# Mutating a minibinder against dynein light chain

The target was dynein light chain from Hypocreomycetidae.

Target sequence: MSDIKATETPAPREKLEAQIKSADMTEDMQQESIEVAQEAMAKFTIEKDIAQHIKRTFDERKGPTWHCIVGRNFGSFVTHETKHFIYFYLGHCAILLFKTQ

Starting binder sequence: GEDNVFVIVLQKGKKTYIFLLIEPDGVEVVDVDDVTVPPAGKPFKTKSQPLPKNEKDFEKHIEEVEKILKKNSKKLLKQFKKLKKLLK

The two are predicted to dock like this:
């Protein structure tokens, strides 16, 4: 009967766990950023398309002007609107999402 | 790879400037929603700052960027100094 408990499998790979590296953002919005990124990565493999999906989703839901940059490794210096910045890893992608203006 | 990529986002007044700096001395002024970051070797550190409150605050952001570039790539620092002329 112990094999019945083998249902503790890891979460599916399409729901990658985020590693938040830096944030100036409400917890609700941080979670939303991660969820939209997970959706984008499930639909697209090209980093540019992933970034575009995230940016467009946030512009639509929260108003312009959001910027999203997706890559494997990069450094940055970013100015942003207060409470509207997150930098996190999701799978192999580093995701930078922030609002200006 | 060996190349480092540094993304610089600065705001002066109502204008947002996005520069993509790629070692050894590549530079792109990127107008955009649509940035593609090439694969990079070792990343620079990421720093963020709120929007500058005034011109003095903006100059401090410039100095911080130059400090980071000086520690990581003198060639990119030279390119950034040329780009500073666009920050009007």
């Amino acid at each position: 009967m112990s094999d019945i408990k083998a249902t503790e499998t890891p979460a599916p790979r399409e729901k990658l766990e985020a590693q938040i590296k830096s944030a100036d953002m409400t917890e609700d919005m941080q979670q939303e950023s991660i969820e939209v990124a997970q959706e984008a990565m499930a639909k697209f493999t090209i980093e540019k398309d992933i970034a575009q999906h995230i940016k467009r989703t946030f512009d639509e839901r929260k108003g312009p002007t959001w910027h999203c940059i997706v890559g494997r490794n990069f450094g940055s210096f970013v100015t942003h609107e207060t409470k509207h910045f997150i930098y996190f890893y999701l799978g192999h992608c580093a995701i930078l999402l922030f609002k200006t203006q | 790879g060996e190349d480092n990529v540094f993304v610089i986002v600065l705001q002066k007044g109502k204008k947002t400037y996005i520069f993509l700096l790629i070692e050894p001395d590549g530079v792109e002024v990127v107008d955009v929603d649509d940035v593609t970051v090439p694969p990079a070797g070792k990343p620079f550190k990421t720093k963020s700052q709120p929007l500058p409150k005034n011109e003095k605050d903006f100059e401090k952001h410039i100095e911080e960027v130059e400090k980071i570039l000086k520690k990581n790539s003198k060639k990119l620092l030279k390119q950034f100094k040329k780009l500073k002329k666009l920050l009007k």

Every structure and every effect on binding described here came from a computational prediction, and none was measured.

## Design 1: p.Leu10Phe/p.His61Tyr/p.Val65Glu

The predicted effect of these mutations was strongly negative. In the starting binder, Leu10 on the first strand and His61 and Val65 on the helix all lay against target Phe77, with His61 also touching target Thr79. The variant could not be placed reliably, so crowding or unwelcome charge around that ring remained only possible explanations.

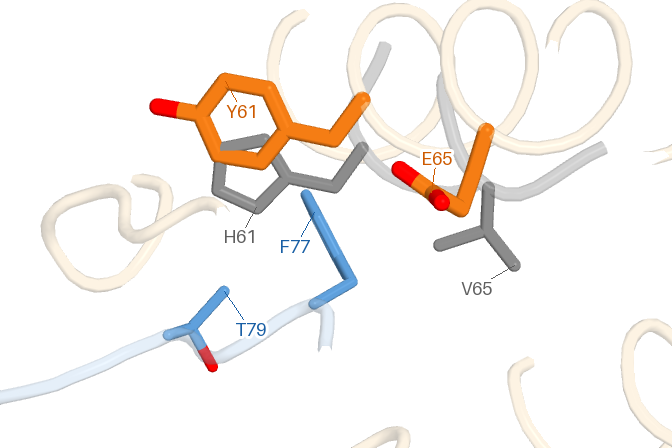
Mutations p.His61Tyr/p.Val65Glu near target Phe77 and Thr79, with old side chains in gray, new ones in orange and target residues in blue. These views use one predicted model apiece and draw its polar contacts as dashes; a bond that most other predictions lack is treated as absent in the text.

## Design 2: p.His61Tyr

On its own, p.His61Tyr also had a large negative predicted effect. The tyrosine kept the contacts with target Phe77 and Thr79 and added a hydrogen bond to the Phe77 backbone, while binder Thr36 gained one to the backbone of target Lys48. These gains did not explain the result.

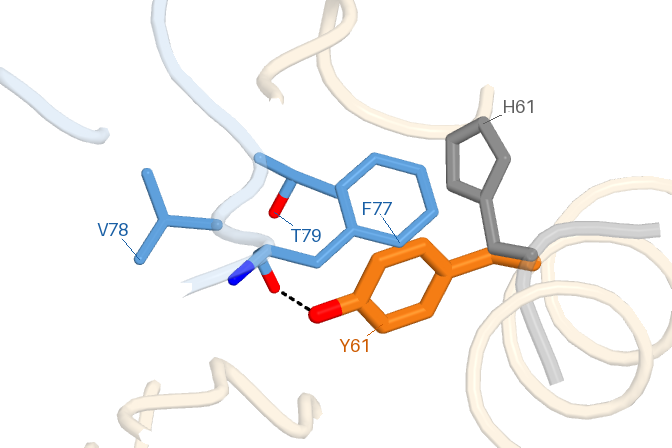
Mutation p.His61Tyr beside target Phe77, Val78 and Thr79.

## Design 3: p.Val9Leu/p.Leu10Arg/p.Gln11Ser

Changing these consecutive first-strand residues gave a sharply negative prediction. Binder Val9 had paired its backbone with target Phe77 and Thr79 and rested against target Val78 and Phe98. Binder Leu10 had touched target Phe77, and the backbone of binder Gln11 had bonded to target Thr79. No dependable binding mode emerged, and no single mutation could be blamed.

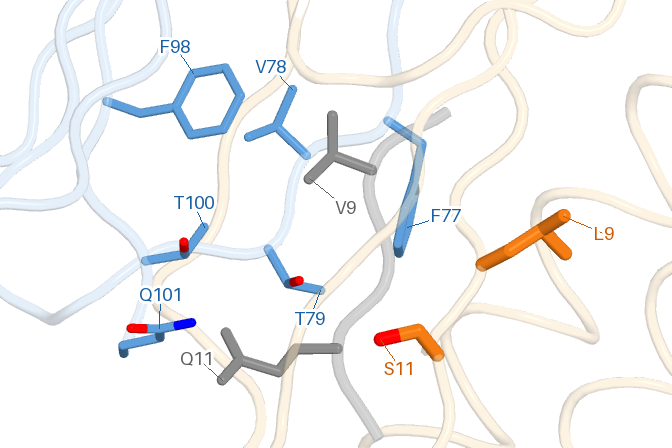
Mutations p.Val9Leu/p.Gln11Ser overlaid on the earlier design's pose, near target Phe77, Val78, Thr79 and Phe98.

## Design 4: p.Ser48Ile/p.His61Leu/p.Glu64Phe

For this set, the predicted effect was heavily negative. Ser48, on the binder's fourth strand, had touched target Phe85, while binder His61 and Glu64 had met target Phe77. Hydrophobic replacements might seem suited to aromatic partners, but the complex was too uncertain to show what they did.

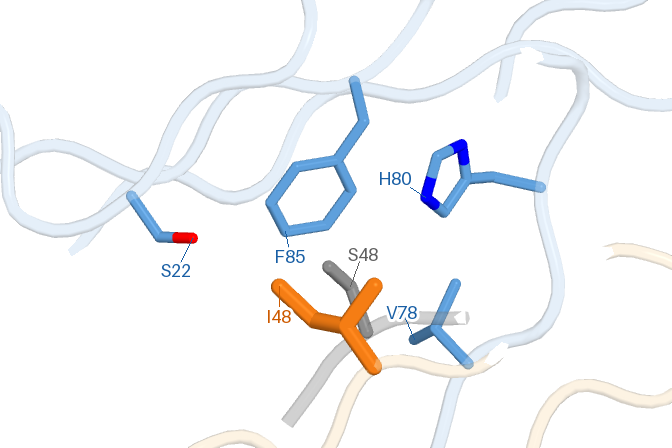
Mutation p.Ser48Ile among target Ser22, Val78, His80 and Phe85.

## Design 5: p.Val7Ser/p.Leu10Pro/p.Ile18Val

The computed effect was strongly negative, with no trustworthy placement of the binder. Its Val7 had contacted target Phe74 and paired with the backbone of target Gly75 and Phe77. Binder Leu10 had leaned on target Phe77, whereas binder Ile18 had only grazed target His67. Serine's polarity or proline's tendency to disrupt strands could have contributed.

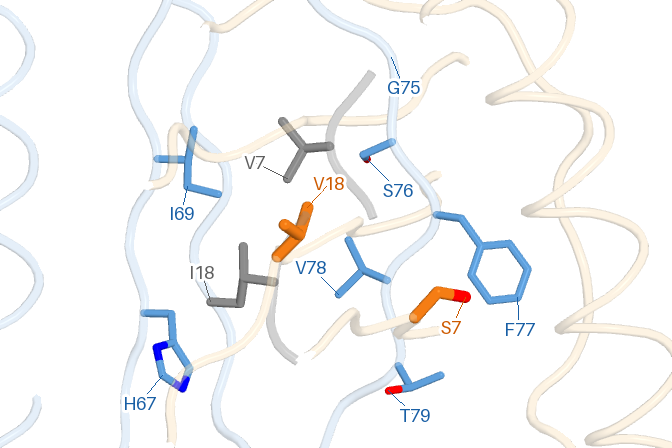
Mutations p.Val7Ser/p.Ile18Val overlaid on the earlier design's pose, with target His67, Ile69 and Gly75 through Thr79.

## Design 6: p.Phe6Tyr/p.Val9Asn/p.Ser48Gly

Together these mutations had a large negative predicted effect. Binder Phe6 had covered target Gly75 through Phe77, but tyrosine found no lasting contact. Binder Asn9 lost valine's backbone pairing and hydrophobic contacts, and binder Gly48 scarcely reached target Phe85. Binder Ala40 and Leu51 also parted from target Asn73 and Glu81, respectively, suggesting a broadly loosened interface.

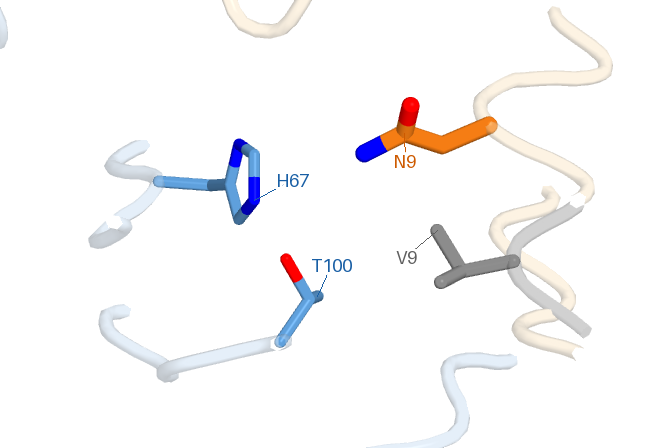
Mutation p.Val9Asn near target His67 and Thr100, with the old binder overlaid on the new pose.

## Design 7: p.Lys47Glu/p.His61Asn/p.Val65Ile

The predicted effect was about neutral, leaving the starting design as the current lead. Binder Glu47 preserved the backbone bonds to target Ser76 and Val78 and gained contact with target Phe77. Binder Asn61 and Ile65 still touched that ring, although Asn61 no longer reached target Thr79. Small gains and losses may have cancelled out.

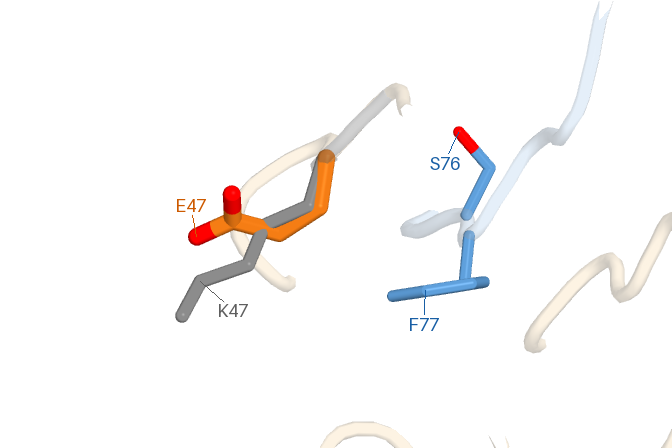
Mutation p.Lys47Glu next to target Ser76 and Phe77.

## Design 8: p.Phe44Ala/p.Ser48Ile/p.His61Gln

This combination came out strongly negative in the prediction. Binder residue 44 only brushed target Phe74 and Gly75, before and after. Binder Ile48 added contact with target His80, while binder Gln61 gave up target Thr79. Elsewhere, binder Phe6 left target Phe77, and binder Leu51 lost its backbone bond to target His80 and its contact with target Glu81. These wider losses may have outweighed the new packing.

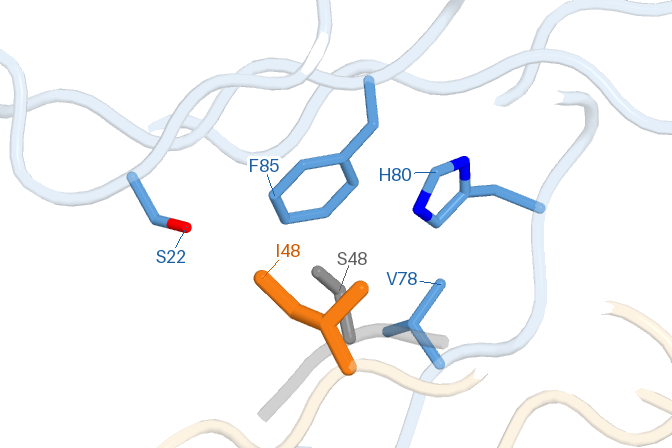
Mutation p.Ser48Ile with target Ser22, Val78, His80 and Phe85.

## Design 9: p.Leu51Thr

With p.Leu51Thr the predicted effect was essentially neutral, and the mutation was not kept. This binder loop residue stopped packing against target Thr79, His80 and Glu81 but retained its backbone bond to His80. Leucine's bulk may have been dispensable, or new contacts from binder Val32 and Val37 to target His67 and Gly71 may have compensated.

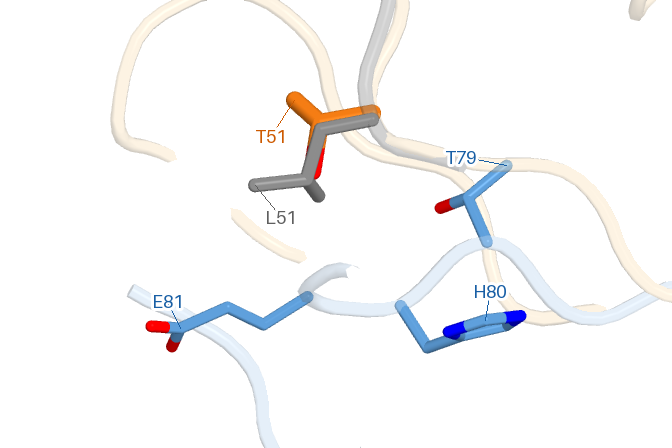
Mutation p.Leu51Thr beside target Thr79, His80 and Glu81.

## Design 10: p.Val7Ser

Tested alone, p.Val7Ser produced a large negative predicted effect. Valine had combined backbone pairing with a side-chain contact to target Phe74, and the serine variant had no reliable pose. Since serine can form the same backbone bonds, valine's hydrophobic surface or its preference for strands probably mattered.

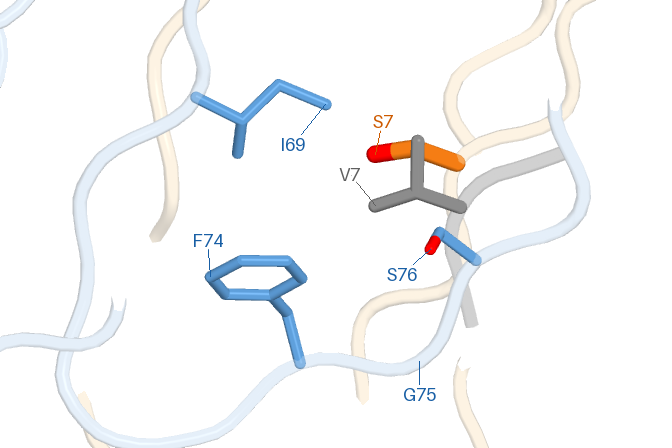
Mutation p.Val7Ser near target Ile69, Phe74, Gly75 and Ser76.

## Design 11: p.Gln49Met

The predicted effect of p.Gln49Met was strongly positive, and this design became the current lead. Like glutamine, methionine on the binder's fourth strand lay against target Phe77 and paired with the backbone of target Val78 and His80. The backbones of binder Met49 and Leu51 also gained hydrogen bonds to target Thr79. A flexible, nonpolar side chain plausibly suited the aromatic ring better than an amide and helped the strand settle.

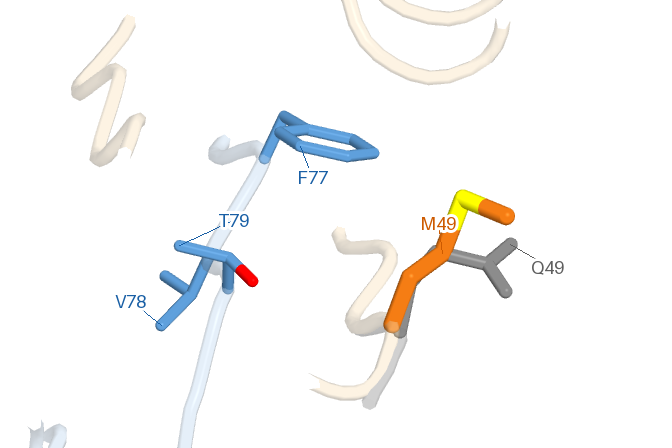
Mutation p.Gln49Met alongside target Phe77, Val78 and Thr79.

## Design 12: p.Met49Pro

Proline at this position had a negative predicted effect, so methionine stayed. Binder Pro49 still touched target Phe77 and bonded to target Thr79 and His80, but the backbone bond to target Val78 disappeared. Proline has no amide hydrogen to donate, which probably weakened the strand pairing.

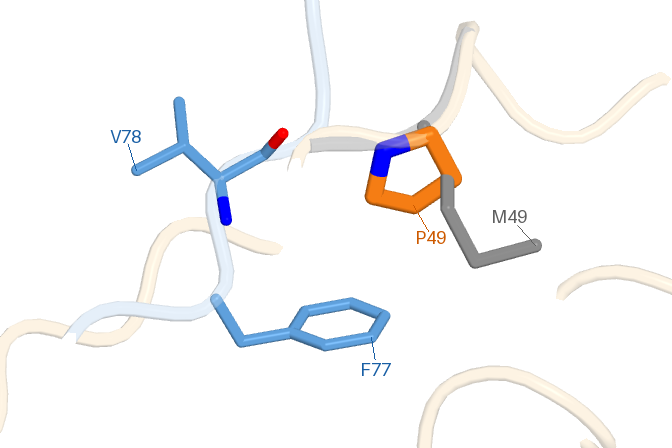
Mutation p.Met49Pro beside target Phe77 and Val78.

## Design 13: p.Phe6Tyr/p.Val7His/p.Ser48Trp

Against the current lead, the modelled effect was strongly negative. Binder Tyr6 lost nearly all of phenylalanine's packing, and binder His7 kept its backbone bonds but left target Phe74. Binder Trp48 reached target Ser22, Phe85 and Tyr87 without serine's hydrogen bond to target His80. The whole binder shifted, and its Val5 and Val37 also came away from target Phe74, perhaps because the larger side chains did not fit together.

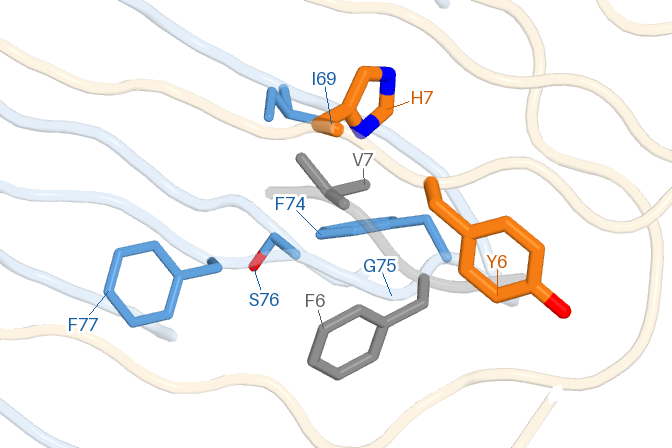
Mutations p.Phe6Tyr/p.Val7His with target Ile69 and Phe74 through Phe77.

## Design 14: p.His61Gln

A large negative predicted effect followed from p.His61Gln alone. Both side chains touched target Phe77, but the backbone bonds from binder Met49, Pro50 and Leu51 to target Thr79 vanished, while binder Val9 gained one. Histidine may therefore have helped position the fourth strand against the target.

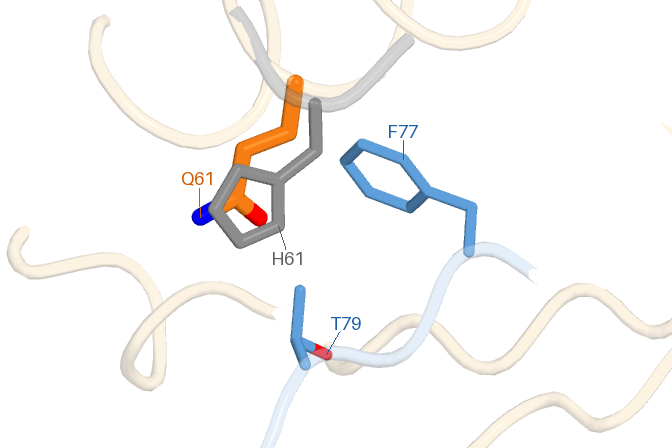
Mutation p.His61Gln near target Phe77 and Thr79.

## Design 15: p.Ile8Val/p.Val32Ala/p.Lys45His

These mutations had a positive predicted effect and were all carried into the current lead. As before, binder residue 8 only skimmed target Phe77, binder residue 32 had no persistent partner, and binder residue 45 paired with the backbone of target Ser76. Binder Thr46 lost a hydrogen bond to that serine. The contacts neither explained the gain nor singled out a mutation.

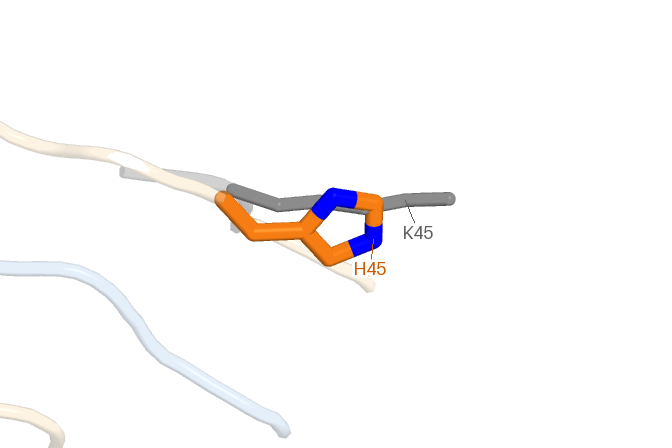
Mutation p.Lys45His, with no target residue near enough to be drawn.

## Design 16: p.Thr36Leu

For p.Thr36Leu the predicted effect was positive, making this design the current lead. Threonine in this binder loop had rested on target Glu47 and Lys48. Leucine instead lay against target Ile69 and formed backbone bonds with target Cys68 and Val70. Binder Ala32 gained a hydrogen bond to target His67, and binder Val35 met target Ala51 and Gln52.

In exchange, binder Asp33 lost its salt bridge with target Lys55, and binder Val7 its contact with target Phe74. A hydrophobic side chain may have drawn the loop into more favorable pairing with the target strand.

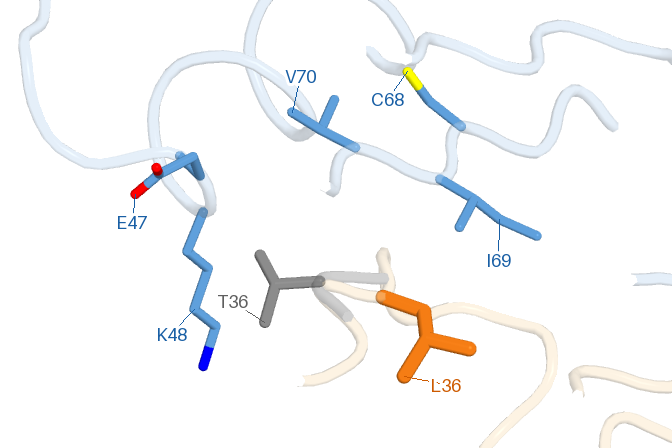
Mutation p.Thr36Leu with target Glu47, Lys48, Cys68, Ile69 and Val70.

## Design 17: p.Phe44Tyr

The predicted effect of p.Phe44Tyr was roughly neutral, and the current lead was retained. Either ring in this binder loop lay against target Phe74 and Gly75, and the added hydroxyl brought no new target contact.

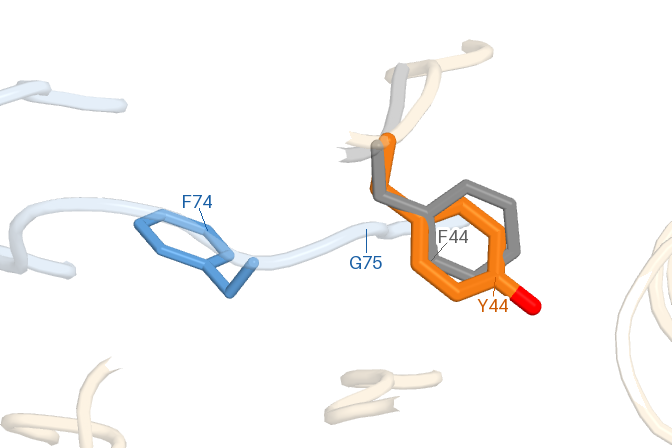
Mutation p.Phe44Tyr beside target Phe74 and Gly75.

## The resulting design

Design 16 was the best overall, with a strongly positive predicted effect relative to the start. It carried p.Ile8Val/p.Val32Ala/p.Thr36Leu/p.Lys45His/p.Gln49Met.

Final binder sequence: GEDNVFVVVLQKGKKTYIFLLIEPDGVEVVDADDVLVPPAGKPFHTKSMPLPKNEKDFEKHIEEVEKILKKNSKKLLKQFKKLKKLLK

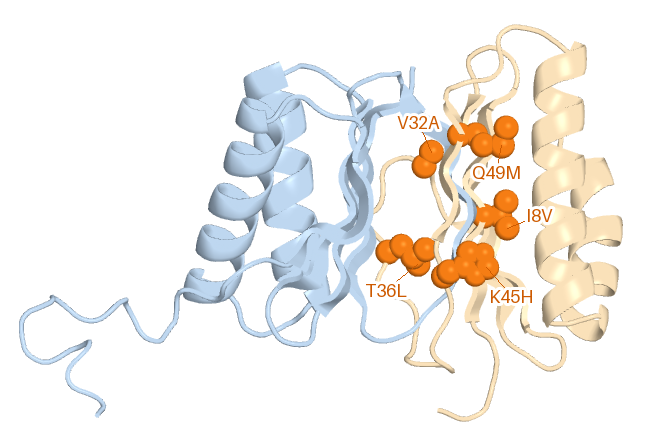
The whole final complex, with the target in pale blue, the binder in pale orange and side chains that differ from the start as orange spheres.

## What this target wanted from a binder

The predictions favored backbone pairing along target Gly75 through His80, supplied by binder Val5, Val7 and Val9 together with His45, Lys47, Met49 and Leu51. Target Phe77 was the center of side-chain packing, surrounded by binder residues including Phe6, Leu10, Met49, His61, Glu64 and Val65.

In the binder, single mutations supported flexible, nonpolar methionine at 49, hydrophobic leucine at 36, strand-forming valine at 7 and histidine at 61, although asparagine at 61 was tolerated in one combination. Keeping Phe6, Val9, Leu10 and the small Ser48 also appeared favorable, but these were only changed alongside other residues. Positions 44 and 51 accepted tyrosine and threonine, respectively.

The predictions disfavored serine at binder position 7, proline in place of Met49, and tyrosine or glutamine at 61, as well as every tested combination that altered more than one contact residue of the first strand.